The target is a baseplate J/gp47 family protein from Lachnospiraceae.

Target sequence: MTVGGTVHVVITDSDDYGEASSTLVQYVQQTLDPEETAGEGYGLAPIGHVVSVASASPVSIEVKTTVTFEEGHNWSNTKAAIAEAVDAYFLELRKNWSETSQTIVRVSQIENRILGVDGVVDVTGTKLNGTASNMTLTEFCIPKLGGVSA

Starting minibinder: DVKEEFIKLADKALSSEDSNPVFKRKSEDGIELTVSIRRTEDGYLIVSLELSSEGIGRPRPVIIDASDDADIEALRAVLRFMIEEFFKEIEEAN

Computed backbone of the complex, before any changes:
């Protein structure tokens, strides 16, 4: 009796909360509502209900920043630790993706994480994909670290 | 059992009259379920399912974007499937 509608399911990978593989997306899609017979009840979704499945969409973010180092430290020997700190921030954002109205990648948070790295004295001039401002993502997008550079 | 309790909790969340309900349950074995629901300004229903286990498996968050006509039956099927798949993964790891 109930006239069904459409449900769009967006998933992430359970290991890193990142982009779900096409294999995982296809498995979930075919189990819930096979695309060939959408809405016909051939999957777990009841007849009259259409379910589409997709991965969250990664937005690759290039972080460019100016770092002042202690003696004995330079970009070459510290870059890996800096990238790890920034990547951890992006992971935190992906973990909370489903609990917020929109994800905001914040310059101040990135700079704070870089300041916590051994050998870093100061951080200035941080840009996200060329822009010196916070980046707001849509609800179905997740941040991915593309790289960190001077 | 714990799986059926989690399925019932998800059903309760879908039936909730609260505008943005958040339902959480942790089993004696340390398996945790969180179901949260919110509505966007555009009239979509966003349903979040998070399942985790201490030392076993990882959370598998799901965001469901439903049309203006909330499709509770399809949402129920999706949430049940996700809960059942998570428990299958736990059983296979043991």
């Amino acid at each position: 009796m109930t006239v069904g509608g459409t449900v769009h399911v967006v998933i992430t990978d359970s290991d890193d909360y990142g982009e779900a593989s096409s294999t995982l997306v296809q498995y979930v899609q075919q189990t819930l509502d096979p695309e060939e017979t959408a809405g016909e009840g051939y999957g777990l979704a009841p007849i009259g209900h259409v379910v589409s499945v997709a991965s969250a969409s990664p937005v690759s973010i290039e972080v460019k920043t100016t770092v002042t180092f202690e003696e004995g430290h330079n970009w070459s020997n510290t870059k890996a630790a800096i990238a790890e700190a920034v990547d951890a921030y992006f992971l935190e954002l992906r973990k909370n993706w489903s609990e917020t109205s929109q994800t905001i990648v914040r310059v101040s948070q990135i700079e704070n994480r870089i300041l916590g790295v051994d050998g870093v004295v100061d951080v200035t001039g941080t840009k996200l994909n060329g822009t010196a401002s916070n980046m707001t993502l849509t609800e179905f997008c997740i941040p991915k670290l593309g790289g960190v550079s001077a | 059992d714990v799986k059926e309790e989690f399925i019932k909790l998800a059903d309760k969340a879908l039936s909730s009259e609260d505008s943005n309900p958040v339902f959480k349950r942790k089993s004696e074995d340390g398996i945790e379920l969180t179901v949260s629901i919110r509505r966007t300004e555009d009239g979509y229903l966003i349903v979040s399912l998070e399942l985790s286990s201490e030392g076993i498996g990882r959370p598998r968050p799901v965001i469901i974007d439903a049309s203006d006509d909330a499709d509770i039956e399809a949402l129920r099927a999706v949430l049940r499937f996700m809960i059942e798949e998570f428990f299958k993964e736990i059983e296979e790891a043991n």

All structures and binding effects here are computed, not measured.

Q: What happens with asparagine in place of the binder's Pro59, a fourth-strand residue resting against target Tyr17?

A: Predicted affinity increases. Asn59 keeps that contact and adds a hydrogen bond to Tyr17 through its backbone, while binder Arg58 bonds to target Ser14. Removing proline's ring probably frees the backbone for bonding. This design becomes the template, the best so far, on which further substitutions are made.

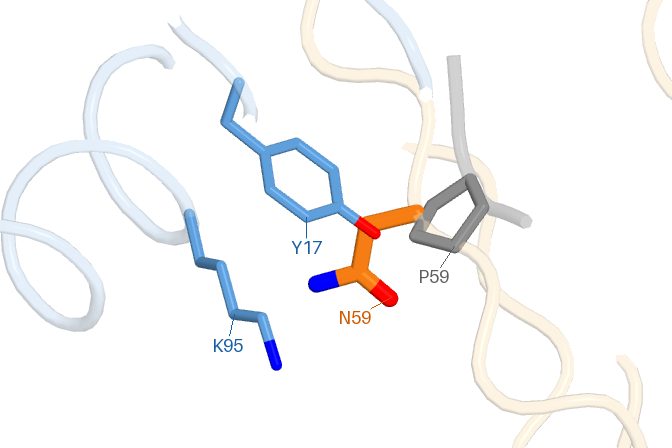
Asparagine (orange) in place of Pro59 (gray), with target Tyr17 and Lys95 (blue). These views use one predicted model apiece and draw its polar contacts as dashes; the text counts only contacts that most of the models share.

Q: What about glutamate in place of Ile63, leucine in place of Ile64 and alanine in place of Ser67? Ile63 pairs backbones with target Val10 and packs against Trp97, Ser98 and Phe140; the others only graze the target.

A: The modelled interface deteriorates sharply, and no reliable pose emerges. Burying a charge among aromatic rings is a plausible cause, though not isolated here.

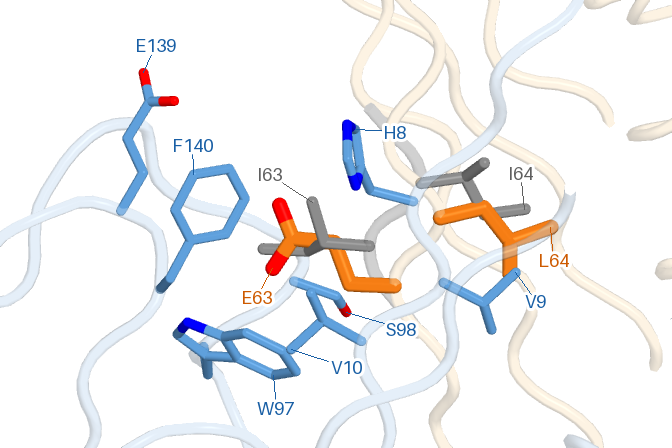
Glutamate in place of Ile63 and leucine in place of Ile64, with target Val10, Trp97 and Phe140.

Q: Suppose we put asparagine in place of Pro61, which touches target Tyr17 and Trp97, and alanine in place of loop residue Asp71, which touches target Gly5 and Val7 and hydrogen-bonds to His49?

A: The pair is predicted to boost binding and joins the template. Asn61 pairs backbones with target Thr12, as binder Asn59 now does with target Ser14, which loses its bond to binder Arg58. Ala71 retains only Gly5. Longer strand pairing may outweigh these losses.

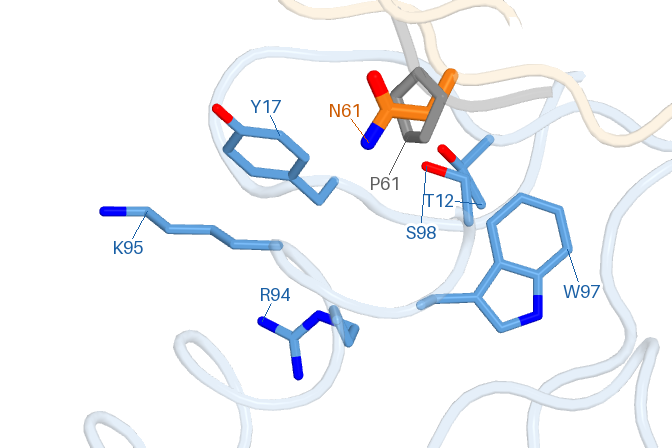
Asparagine in place of Pro61, with target Thr12, Tyr17 and Trp97.

Q: How about glutamine in place of Asn59, histidine in place of Asn61 and tyrosine in place of Lys88? The asparagines hold target Ser14 and Thr12; Lys88, in the second helix, brushes target Tyr27.

A: Predicted affinity decreases greatly. Both strand positions lose their backbone pairing, although His61 lies against target Trp97 and Ser98, and Tyr88 finds no lasting partner. The larger side chains may displace the strand.

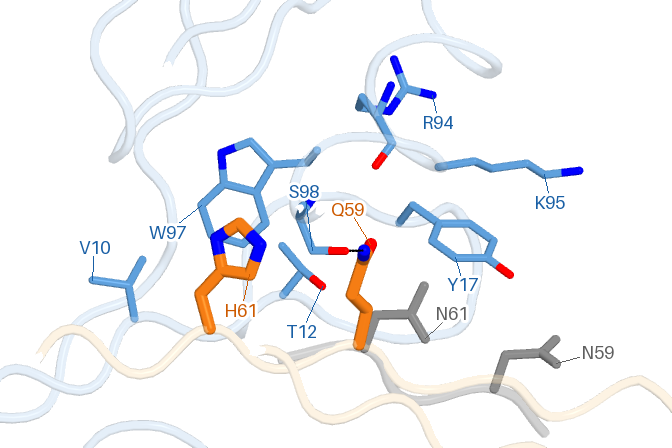
Histidine in place of Asn61 and glutamine in place of Asn59 near target Thr12 and Tyr17, with the old binder overlaid on the new pose.

Q: Binder Phe81, in the second helix, nestles among target Tyr27, Val28, Thr31, Leu32 and Leu44. What does glutamine in its place do?

A: This substitution alone is predicted to diminish binding severely. Gln81 merely skims Tyr27, suggesting that a polar amide cannot replace the ring on this largely hydrophobic patch.

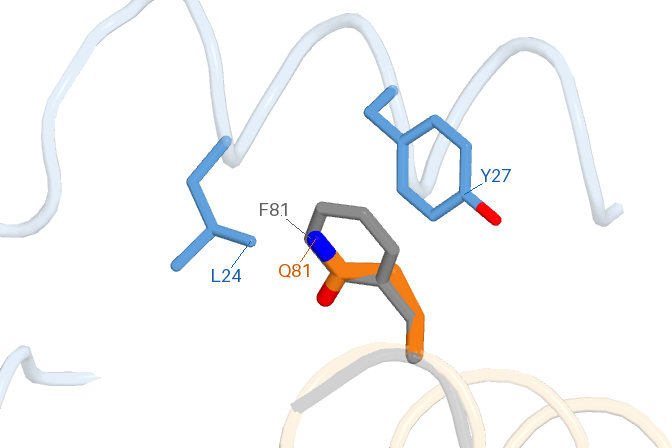
Glutamine in place of Phe81 near target Leu24 and Tyr27, with the old binder overlaid on the new pose.

Q: And aspartate in place of Phe81, on that same patch, with isoleucine in place of Lys88, at the edge of target Tyr27?

A: The modelled interface deteriorates greatly. The binder cannot be placed with confidence, probably because a short, charged side chain suits the patch poorly.

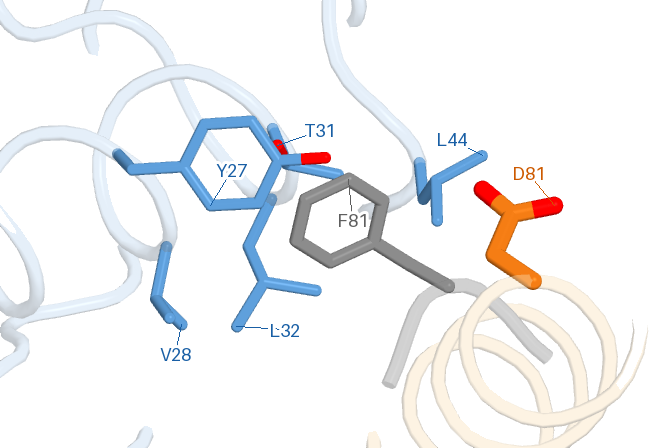
Aspartate in place of Phe81, with target Tyr27, Val28, Thr31, Leu32 and Leu44.

Q: In the binder's second and third strands, what comes of lysine in place of Thr40, arginine in place of Tyr44 and serine in place of Ile46? Only Ile46 reaches the target, faintly, at Glu139.

A: The modelled interface improves, and all three enter the template. Lys40 forms a salt bridge with Glu139, Arg44 grazes it, and Ser46 makes no stable contact. Complementary charge is the likely reason, though the trial cannot apportion credit.

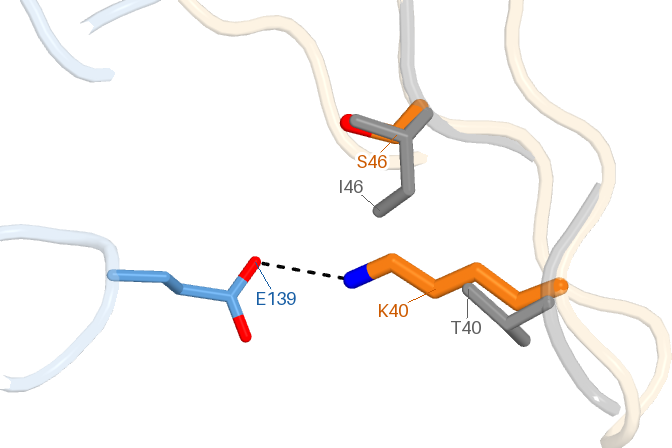
Lysine in place of Thr40 and serine in place of Ile46, with target Glu139.

Q: What follows from serine in place of Gly57, serine in place of Asn59 and glutamate in place of Asn61? Gly57 brushes target Asp15, while the asparagines bond along target Thr12, Ser14 and Tyr17.

A: Predicted affinity decreases steeply, leaving no trustworthy pose. Disruption of the asparagines' hydrogen-bond network may be responsible.

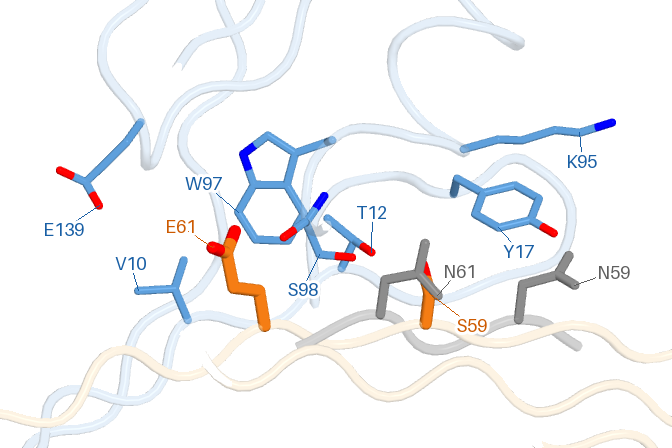
Glutamate in place of Asn61 and serine in place of Asn59, overlaid on the earlier pose near target Thr12 and Tyr17.

Q: What of lysine in place of Glu50, glutamine in place of Asn61 and glutamine in place of Ser67? Third-strand Glu50 bonds to target Ser98 beside the like-charged Glu99; Asn61 and Ser67 pair with target Thr12 and Thr6.

A: Together they are predicted to diminish binding greatly. Gln61 keeps its pairing, but Gln67 releases Thr6, Lys50 only grazes target Tyr17, and the binder loses Lys40's salt bridge and Ser48's bonds to Ser98. These losses apparently exceed any relief from charge repulsion.

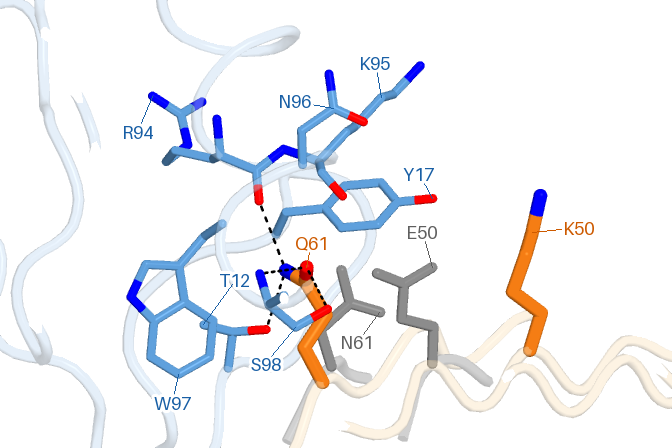
Glutamine in place of Asn61 and lysine in place of Glu50, with target Thr12, Tyr17 and Ser98.

Q: Take lysine in place of Gly57, aspartate in place of Ser67 and lysine in place of loop residue Ala70. The originals respectively brush target Asp15, pair with Thr6 and bond to His49. What results?

A: The modelled interface deteriorates markedly. Lys57 makes only glancing contacts, Asp67 lets go of Thr6, and Lys70 touches His49 without bonding. Binder Ser48 and Glu50 also lose bonds to target Ser98, so a loosened loop may shift the whole binder.

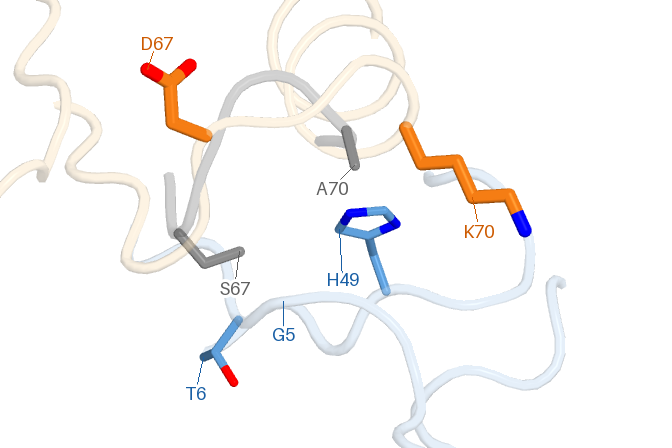
Lysine in place of Ala70 and aspartate in place of Ser67, with target Gly5, Thr6 and His49.

Q: How does the template fare with glycine in place of Glu50, asparagine in place of Ala77 and leucine in place of Phe81? Glu50 bonds to target Ser98, and Ala77 borders the hydrophobic patch that Phe81 covers.

A: There is a large decrease in predicted affinity. Gly50 loses contact, and although Asn77 meets target Leu32 and Leu44, Leu81 misses target Tyr27 and Leu44. Leucine may be too small, though its effect is not isolated.

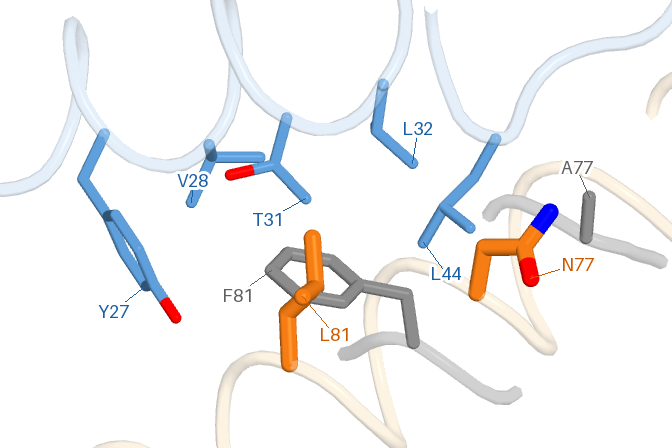
Leucine in place of Phe81 and asparagine in place of Ala77, with target Tyr27, Leu32 and Leu44.

Q: Binder Glu85, in the second helix, leans on target Tyr27 and hydrogen-bonds to it. What about isoleucine in its place?

A: Predicted affinity is about the same, and the template stays. Ile85 lightly touches target Leu24, Tyr27 and Val28, so the lost hydrogen bond seems to contribute little.

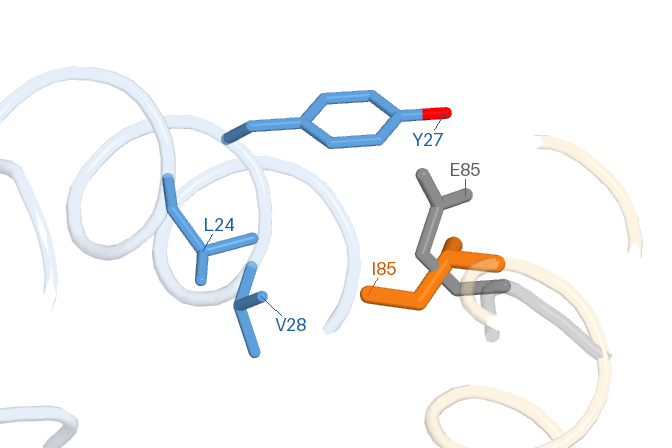
Isoleucine in place of Glu85, with target Leu24, Tyr27 and Val28.

Q: What happens with leucine in place of Ile63, threonine in place of Ser67 and isoleucine in place of Val78? Ile63 lies against target Trp97 and Phe140, Ser67 against target Thr6, and helical Val78 against target Val9 and Leu32.

A: The modelled interface holds roughly level, and the template is retained. Backbone pairing survives, and Ile78 additionally reaches target Val51. Preserving each position's chemistry probably explains the tolerance.

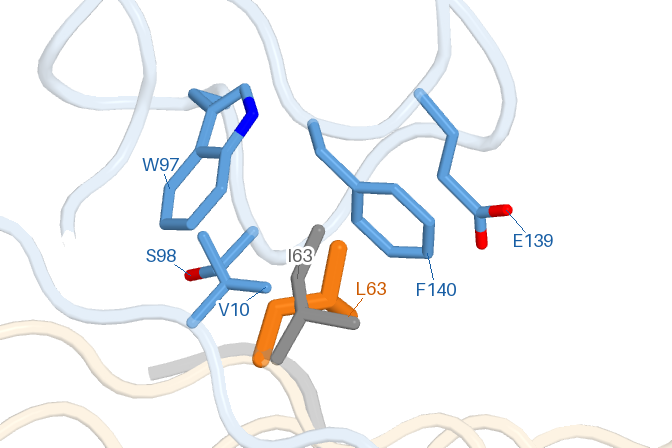
Leucine in place of Ile63, with target Val10, Trp97 and Phe140.

Q: And glutamine in place of Lys40, the partner of target Glu139, with methionine in place of Ile63, beside target Trp97 and Phe140?

A: Predicted affinity decreases. Met63 keeps isoleucine's contacts, whereas Gln40 loses the salt bridge, making the missing charge the likelier cause.

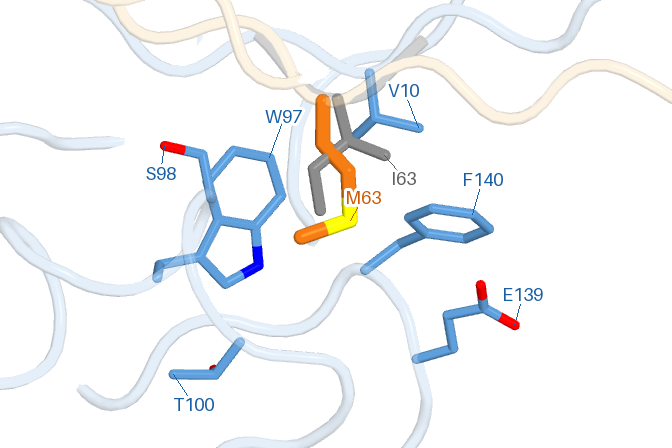
Methionine in place of Ile63, with target Val10, Trp97 and Phe140.

Q: What about leucine in place of Asn61, arginine in place of Val78 and tyrosine in place of Phe81? Asn61 bonds to target Thr12 and Lys95, and the other two both touch target Leu32.

A: The combination is predicted to diminish binding drastically, with no dependable pose. Lost polar bonding, a buried charge or an added hydroxyl could each contribute.

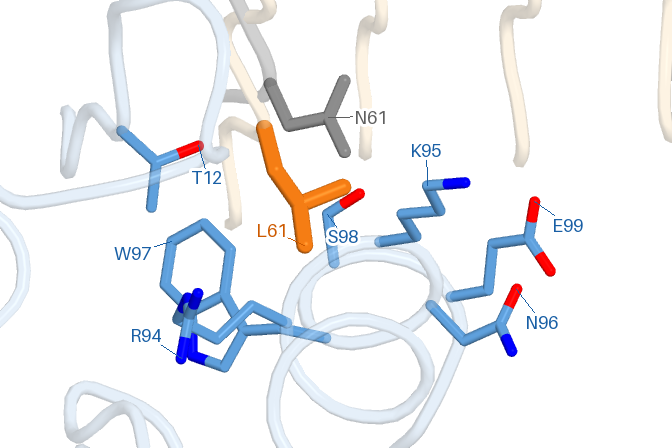
Leucine in place of Asn61, overlaid on the earlier pose near target Thr12, Lys95 and Trp97.

The best design overall is the template from the seventh trial, carrying Lys40, Arg44, Ser46, Asn59, Asn61 and Ala71. Its interface is confidently modelled and greatly improved over the start.

Final sequence: DVKEEFIKLADKALSSEDSNPVFKRKSEDGIELTVSIRRKEDGRLSVSLELSSEGIGRNRNVIIDASDDAAIEALRAVLRFMIEEFFKEIEEAN

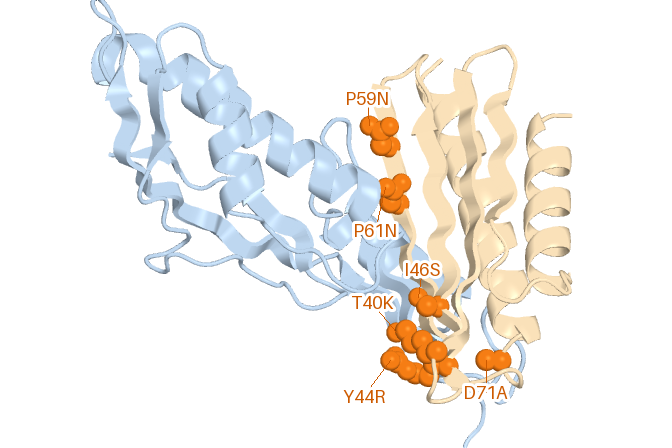
The final complex, with the target pale blue, the binder pale orange and substituted side chains as orange spheres.

The predictions favor a binder that pairs its backbone along target Thr6 to Ser14, using positions 59, 61, 63, 65 and 67. They prefer asparagine at 59 and 61, isoleucine or leucine at 63, and serine or threonine at 67. On the binder's helix, they favor phenylalanine at 81 and valine or isoleucine at 78, while position 85 appears more forgiving. A positive charge at 40, facing target Glu139, and bonds from binder Ser48 and Glu50 to target Ser98 also seem worth keeping.

Most of these preferences rest on combined substitutions. With that caution, the predictions argue against proline in the pairing strand, charge at 63, 67 or 78, and, most directly, a polar side chain replacing the ring at 81.